An exposed patch of beta strands and loops poses an awkward chemical problem. On this one, from a DUF6504 domain-containing protein of Bacillota, arginines, lysines and acidic residues lie among tryptophans and small nonpolar side chains. A binder has to cover the greasy parts without stranding charged groups or backbone away from water.

The target sequence is: MTKFVDKRVEVRCDGKNAPLAFRWNGRWAPVNRILEIWKDTGAWWDGEAEKTFYRLETSAGGLYELYLDNADQTWFLYRIYD

The starting binder, a 126-residue nanobody, is: EVQLVESGGGVVQPGGSLRLSCAASGFTSDDYFDYWYRQAAGIERELIASIGPEDVTYYVDSVKGRFTISRDNSENTMYLQMNSLRAEDTGLYYCAREVITDSDDDPGLATSETYWGQGTLVTVSS

The two are predicted to dock like this:
């Protein structure tokens, strides 16, 4: 149904830092549209920084969640929907 | 030897059109993003348009609706069609190609190298 991944991925963004494409399994997955954006503070008691999550649809029709870790501006693939 | 060569710049009146070309040669990878940047006097070079996998395009707000990026993979050439030109579009226009190399062990990681053309000047004046 869904698969949690939580791995670093390369992302290419537009000028407003919205994801345009992400790298996965040797291919770029172009973003068709962003469905939802939300923020999560995570384990703030352990110093974990705020993350910005993006639920999105790719050009191939797949559904994914990425997040940007605001501490160091790195991107992660969080979740894949089947 | 990899090379990008821009052409098509020139002088045009406001409201006019120009078509820029960027011929790519020597590239062996098919895993890349193509870009147009511009640089006005006294300003850092700025991205204005990109075309990536499956020909998905992006434009900054200031050119959206007026400029169209495209490419012809059979001729290894990318284009920027510029319509409704304004004085603020004056500048040196560069094409760029970002070639992607995968990480061996990490399915979401890659490195890249960006190659630049020499630039072609666009002047919009009455």

All structures and binding effects here are computed, not measured. Numbering runs sequentially along each chain rather than following an antibody scheme. Every edit is made to the best binder so far, called the template.

The first variant combines D34N in CDR1, E54D in CDR2 and A110L in CDR3, and is predicted to bind far more weakly than the start. In the template, E54 rests on target P30, A110 grazes target E10, and D34 has no steady partner. The variant has no reliable bound structure, so the responsible edit is unclear.

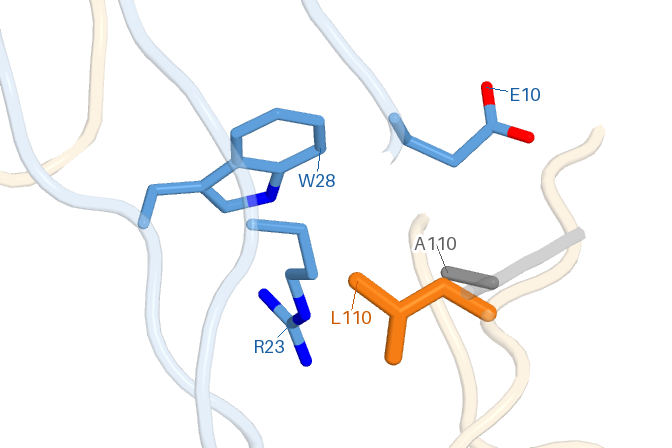
A110L is overlaid on the template's pose near target E10, R23 and W28, with the old side chain gray, the new one orange and target residues blue. The close-ups each come from a single predicted structure, whose polar contacts are dashed; the text follows the consensus of the predictions, so the two can differ.

With Y58L in CDR2, the binder's hold is expected to loosen. The tyrosine lies against target D14 and L20 and hydrogen bonds to the backbone of target G15. Leucine's purely nonpolar side chain may suit this partly polar spot poorly, though its placement is uncertain.

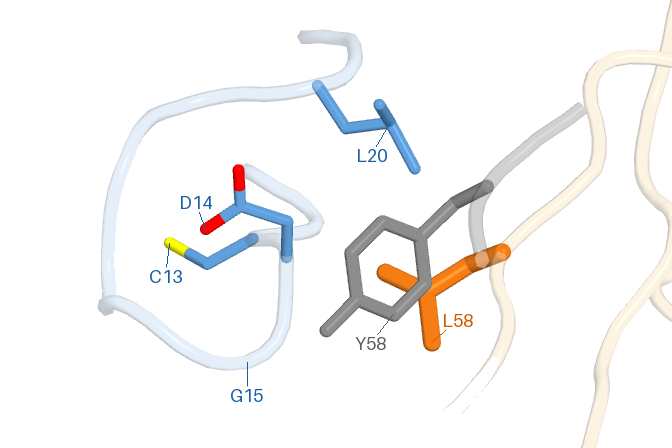
Y58L is shown with target D14, G15 and L20.

For the F33L, D102E and G108Q variant, predicted binding strength shrinks sharply. The template sets F33 against target R12 and W28, pairs D102 with target R23, and bonds the backbone of G108 to that of target E10. Without a dependable new pose, the three effects cannot be separated.

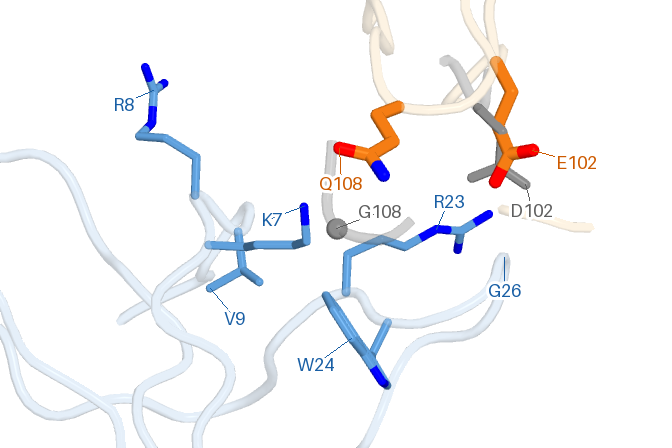
G108Q and D102E are overlaid on the template's pose near target V9, R23 and W24.

The next variant carries E54Y, G108M and A110K, and is modelled as much the weaker binder. All three enlarge side chains, at positions that meet target P30 or E10. Crowding is plausible, but no convincing complex emerges to confirm it.

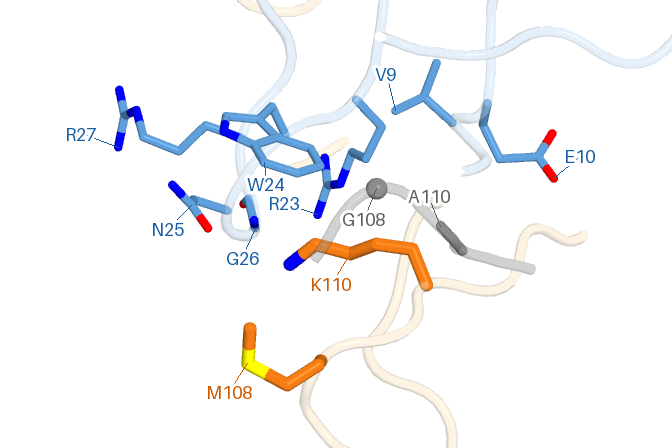
G108M and A110K are overlaid on the template's pose near target V9, E10, R23 and W24.

With G108N alone, the hold is predicted to tighten. This CDR3 position keeps its backbone bond to target E10, while the asparagine settles against target V9 and W24 and hydrogen bonds to the backbone of target N25. A compact side chain seems to fill space that glycine leaves empty. Elsewhere, binder P107 shifts its backbone bond from target N25 to G26, and binder Y58 loses its hydrogen bond. This variant becomes the template.

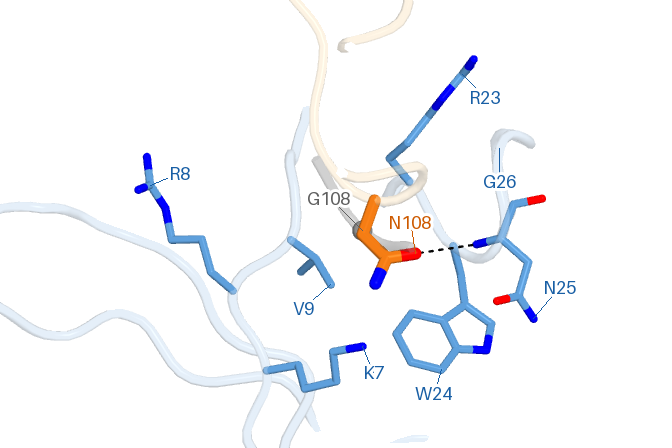
G108N is shown with target V9, W24 and N25.

For the P107H variant, computed binding strength grows. Histidine retains the backbone bond to target G26 but gives up proline's contact with target N25, while binder Y58 regains its bond to target G15. The local contacts do not readily explain the gain. The edit is carried forward.

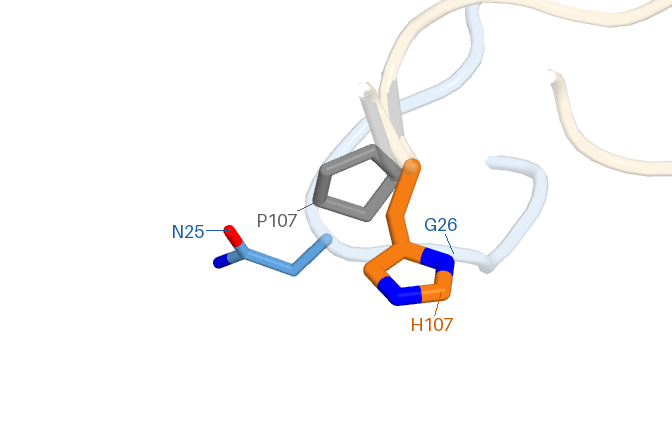
P107H is shown with target N25 and G26.

Built on that template, the F33Q, V56Y and L109K variant is predicted to be far weaker. Beforehand, F33 covers target R12, A21 and W28, V56 touches target P30, and L109 lies along target R8 and V9. Lost nonpolar packing and a lysine beside an arginine could both hurt, but the variant cannot be placed reliably.

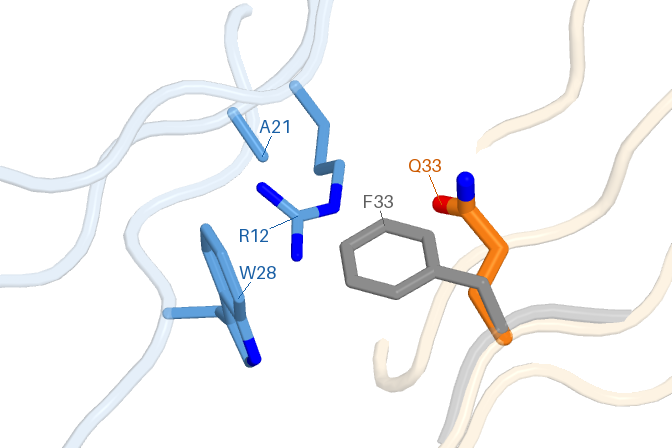
F33Q is overlaid on the template's pose near target R12, A21 and W28.

With N108T, the expected hold stays about the same. Threonine keeps the contacts with target V9, W24 and E10, adds target K7, and hydrogen bonds to the target backbone at R8 instead of N25. Binder D106 also gains a salt bridge to target K7. Either small polar residue appears to fit, and the template keeps asparagine.

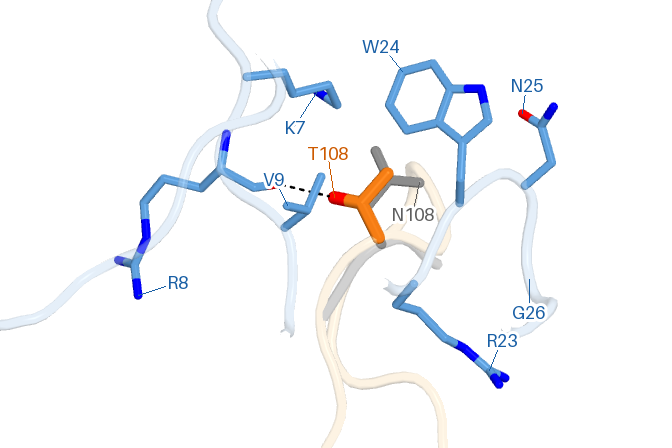
N108T is shown with target K7, R8, V9, W24 and N25.

For the D102S variant, predicted binding strength falls steeply. Aspartate forms a salt bridge with target R23, whereas serine finds no lasting partner, and binder Y58 loses its bond to target G15. In this version of CDR3, the charge pair probably helps anchor the loop.

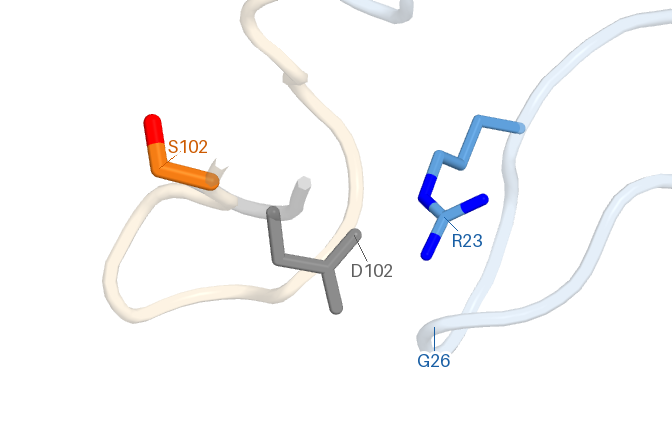
D102S is shown with target R23 and G26.

The P53L variant is computed to be a much weaker binder. This CDR2 proline sits against target W28, and the leucine version has no trustworthy pose. Proline both restrains a loop and packs well on aromatic rings, so either role may be missed.

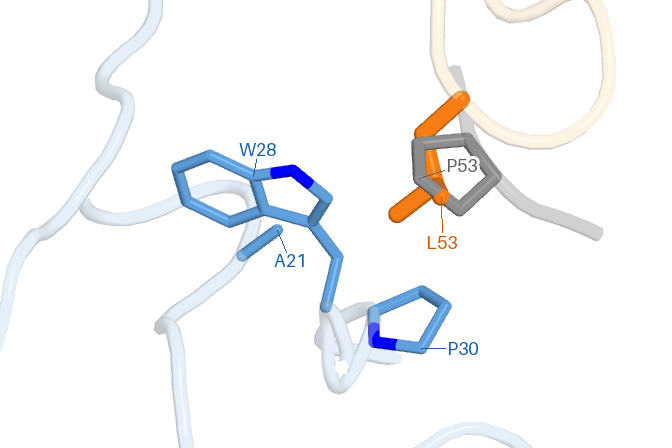
P53L is shown with target A21, W28 and P30.

When I100F, D102P and H107P come together in CDR3, the hold is predicted to tighten. Isoleucine touches only target W28, while phenylalanine also reaches target R12, a pairing that suits an aromatic ring. Binder P102 gives up the salt bridge and merely brushes target R23, but that arginine now bonds to the backbone of binder P107 and rests on binder A110. These contacts may make up for the lost charge, though no single edit can take the credit. All three enter the template.

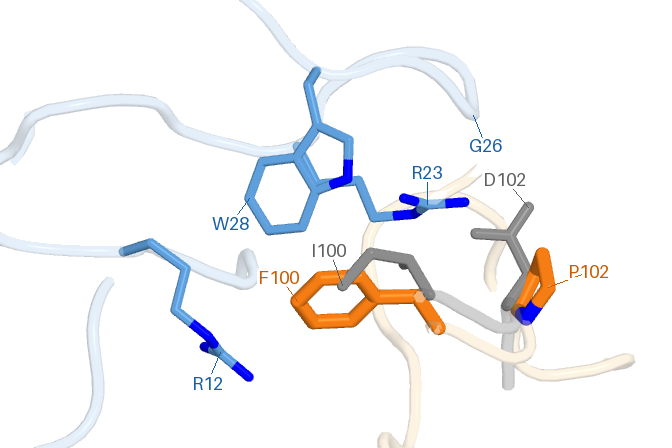
I100F and D102P are shown with target R12, R23 and W28.

For the D31F, P53W and Y58R variant, modelled binding strength drops a long way. Template D31 forms a salt bridge with target R23 and a hydrogen bond to target W28, which phenylalanine's side chain cannot reproduce. The proline on target W28 and the tyrosine by target L20 go too, and no clear pose remains to apportion the loss.

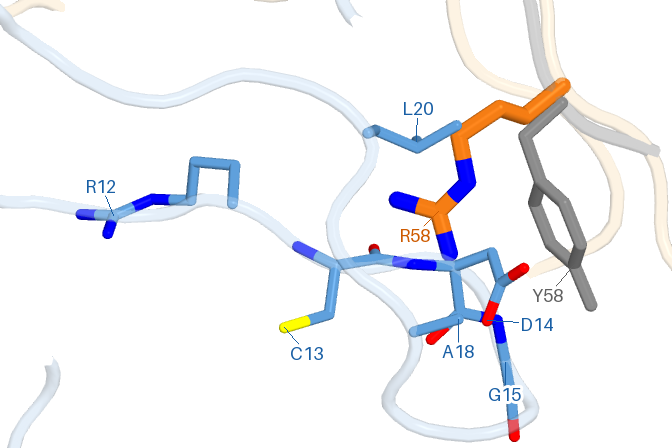
Y58R is overlaid on the template's pose near target D14, G15 and L20.

The N108H variant is predicted to be far weaker than the template. Asparagine nestles against target V9 and W24, whereas the histidine variant finds no convincing fit. Since threonine is tolerated here, the rigid ring may simply be too large.

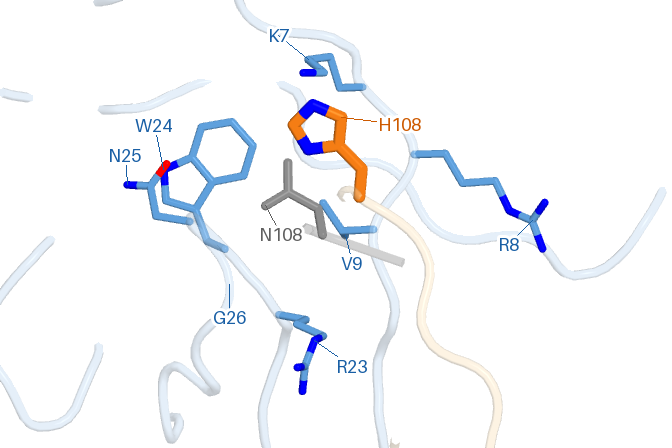
N108H is overlaid on the template's pose near target V9, W24 and N25.

With P53I, V56Y and Y58F, the hold is expected to loosen greatly. These edits alter CDR2's contact points with target W28, P30 and L20 at once, and remove the tyrosine hydroxyl. The new arrangement is uncertain, but the P53L result makes losing proline one suspect.

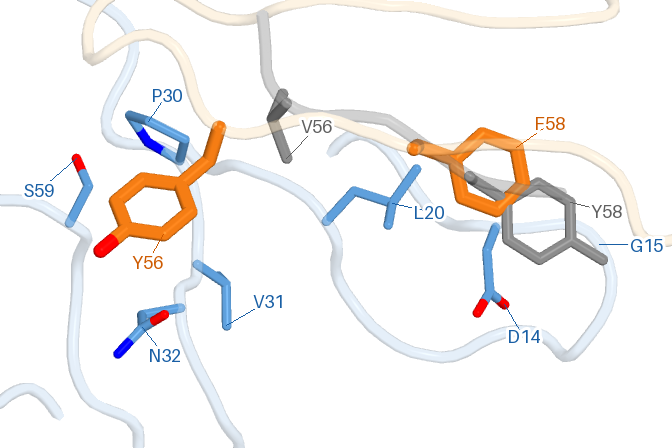
Y58F and V56Y are shown with target D14, G15, L20 and P30.

For the Y58N variant, predicted binding strength persists. Asparagine keeps only target L20 among tyrosine's partners, while binder F33 picks up target A21. Neither the ring nor the bond to target G15 therefore looks essential. Polarity might explain why asparagine fares better than leucine, although their templates differ. Tyrosine stays.

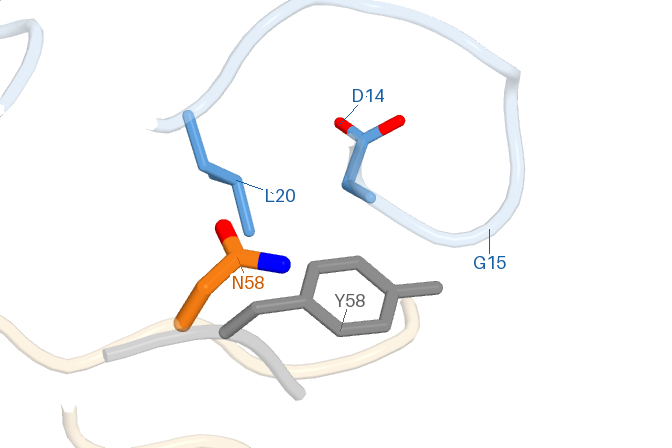
Y58N is shown with target D14, G15 and L20.

The P102S variant is computed to be neither stronger nor weaker. Serine hydrogen bonds to target R23, which proline only grazes, and the backbone of binder P107 switches from that arginine to target G26. One bond seems to offset the other, and serine's earlier cost apparently depends on the surrounding loop or on the residue it replaces. The template keeps proline.

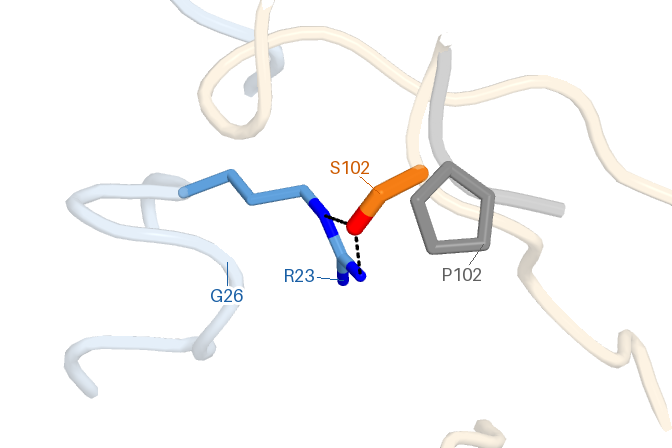
P102S is shown with target R23 and G26.

With D31Y, E98Q and L109W, the predicted hold loosens markedly. The edits remove the acids that pair with target R23 and R12 and put a bulky ring where leucine meets target R8 and V9. Lost charge or crowding could be responsible, and there is no reliable pose to decide between them.

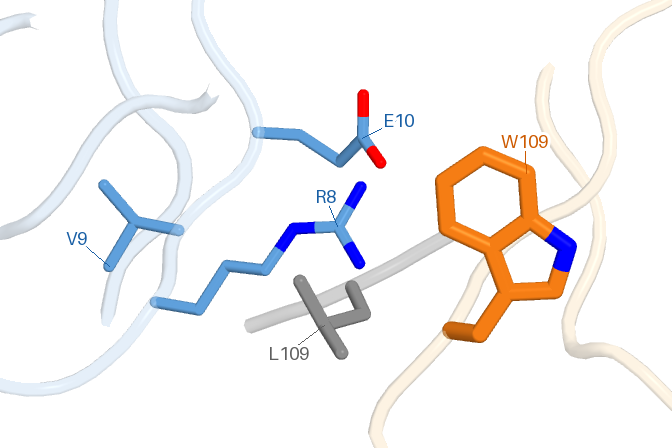
L109W is overlaid on the template's pose near target R8, V9 and E10.

The best design overall carries I100F, D102P and G108N, with position 107 back at proline. It is predicted to bind far better than the start, and its interface is modelled with moderate confidence.

Its sequence is: EVQLVESGGGVVQPGGSLRLSCAASGFTSDDYFDYWYRQAAGIERELIASIGPEDVTYYVDSVKGRFTISRDNSENTMYLQMNSLRAEDTGLYYCAREVFTPSDDDPNLATSETYWGQGTLVTVSS

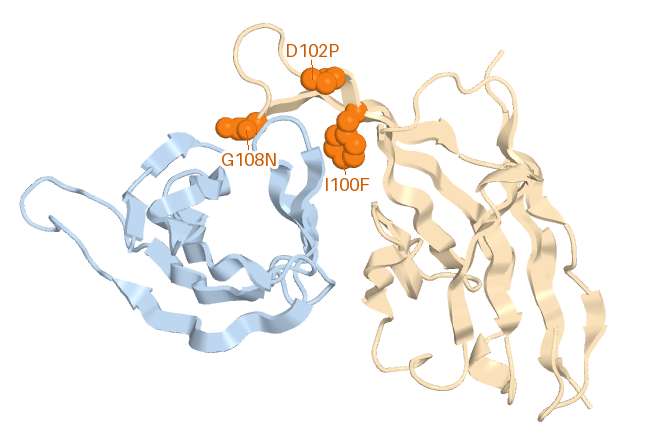
The final complex shows the target in pale blue and the binder in pale orange, with side chains that differ from the start as orange spheres.

The predictions favor a binder that surrounds target W28 with rings, here F33, P53 and F100, and meets the target's positive charges with acids: D31 for target R23, E98 for target R12 and D61 for target K16. Most of these roles are inferred from contacts and combined edits. Target R23 also seems to want a CDR3 partner, either an aspartate at 102 or hydrogen bonds from the remodelled loop.

At binder position 108, the preference is for a small polar residue, asparagine or threonine, that packs against target V9 and W24 while bonding to the target backbone, with L109 resting alongside. Position 58 accepts tyrosine or asparagine. The predictions argue against leucine at 53 or 58, bulky residues at 108, and removing a salt bridge without giving the target's arginine another partner.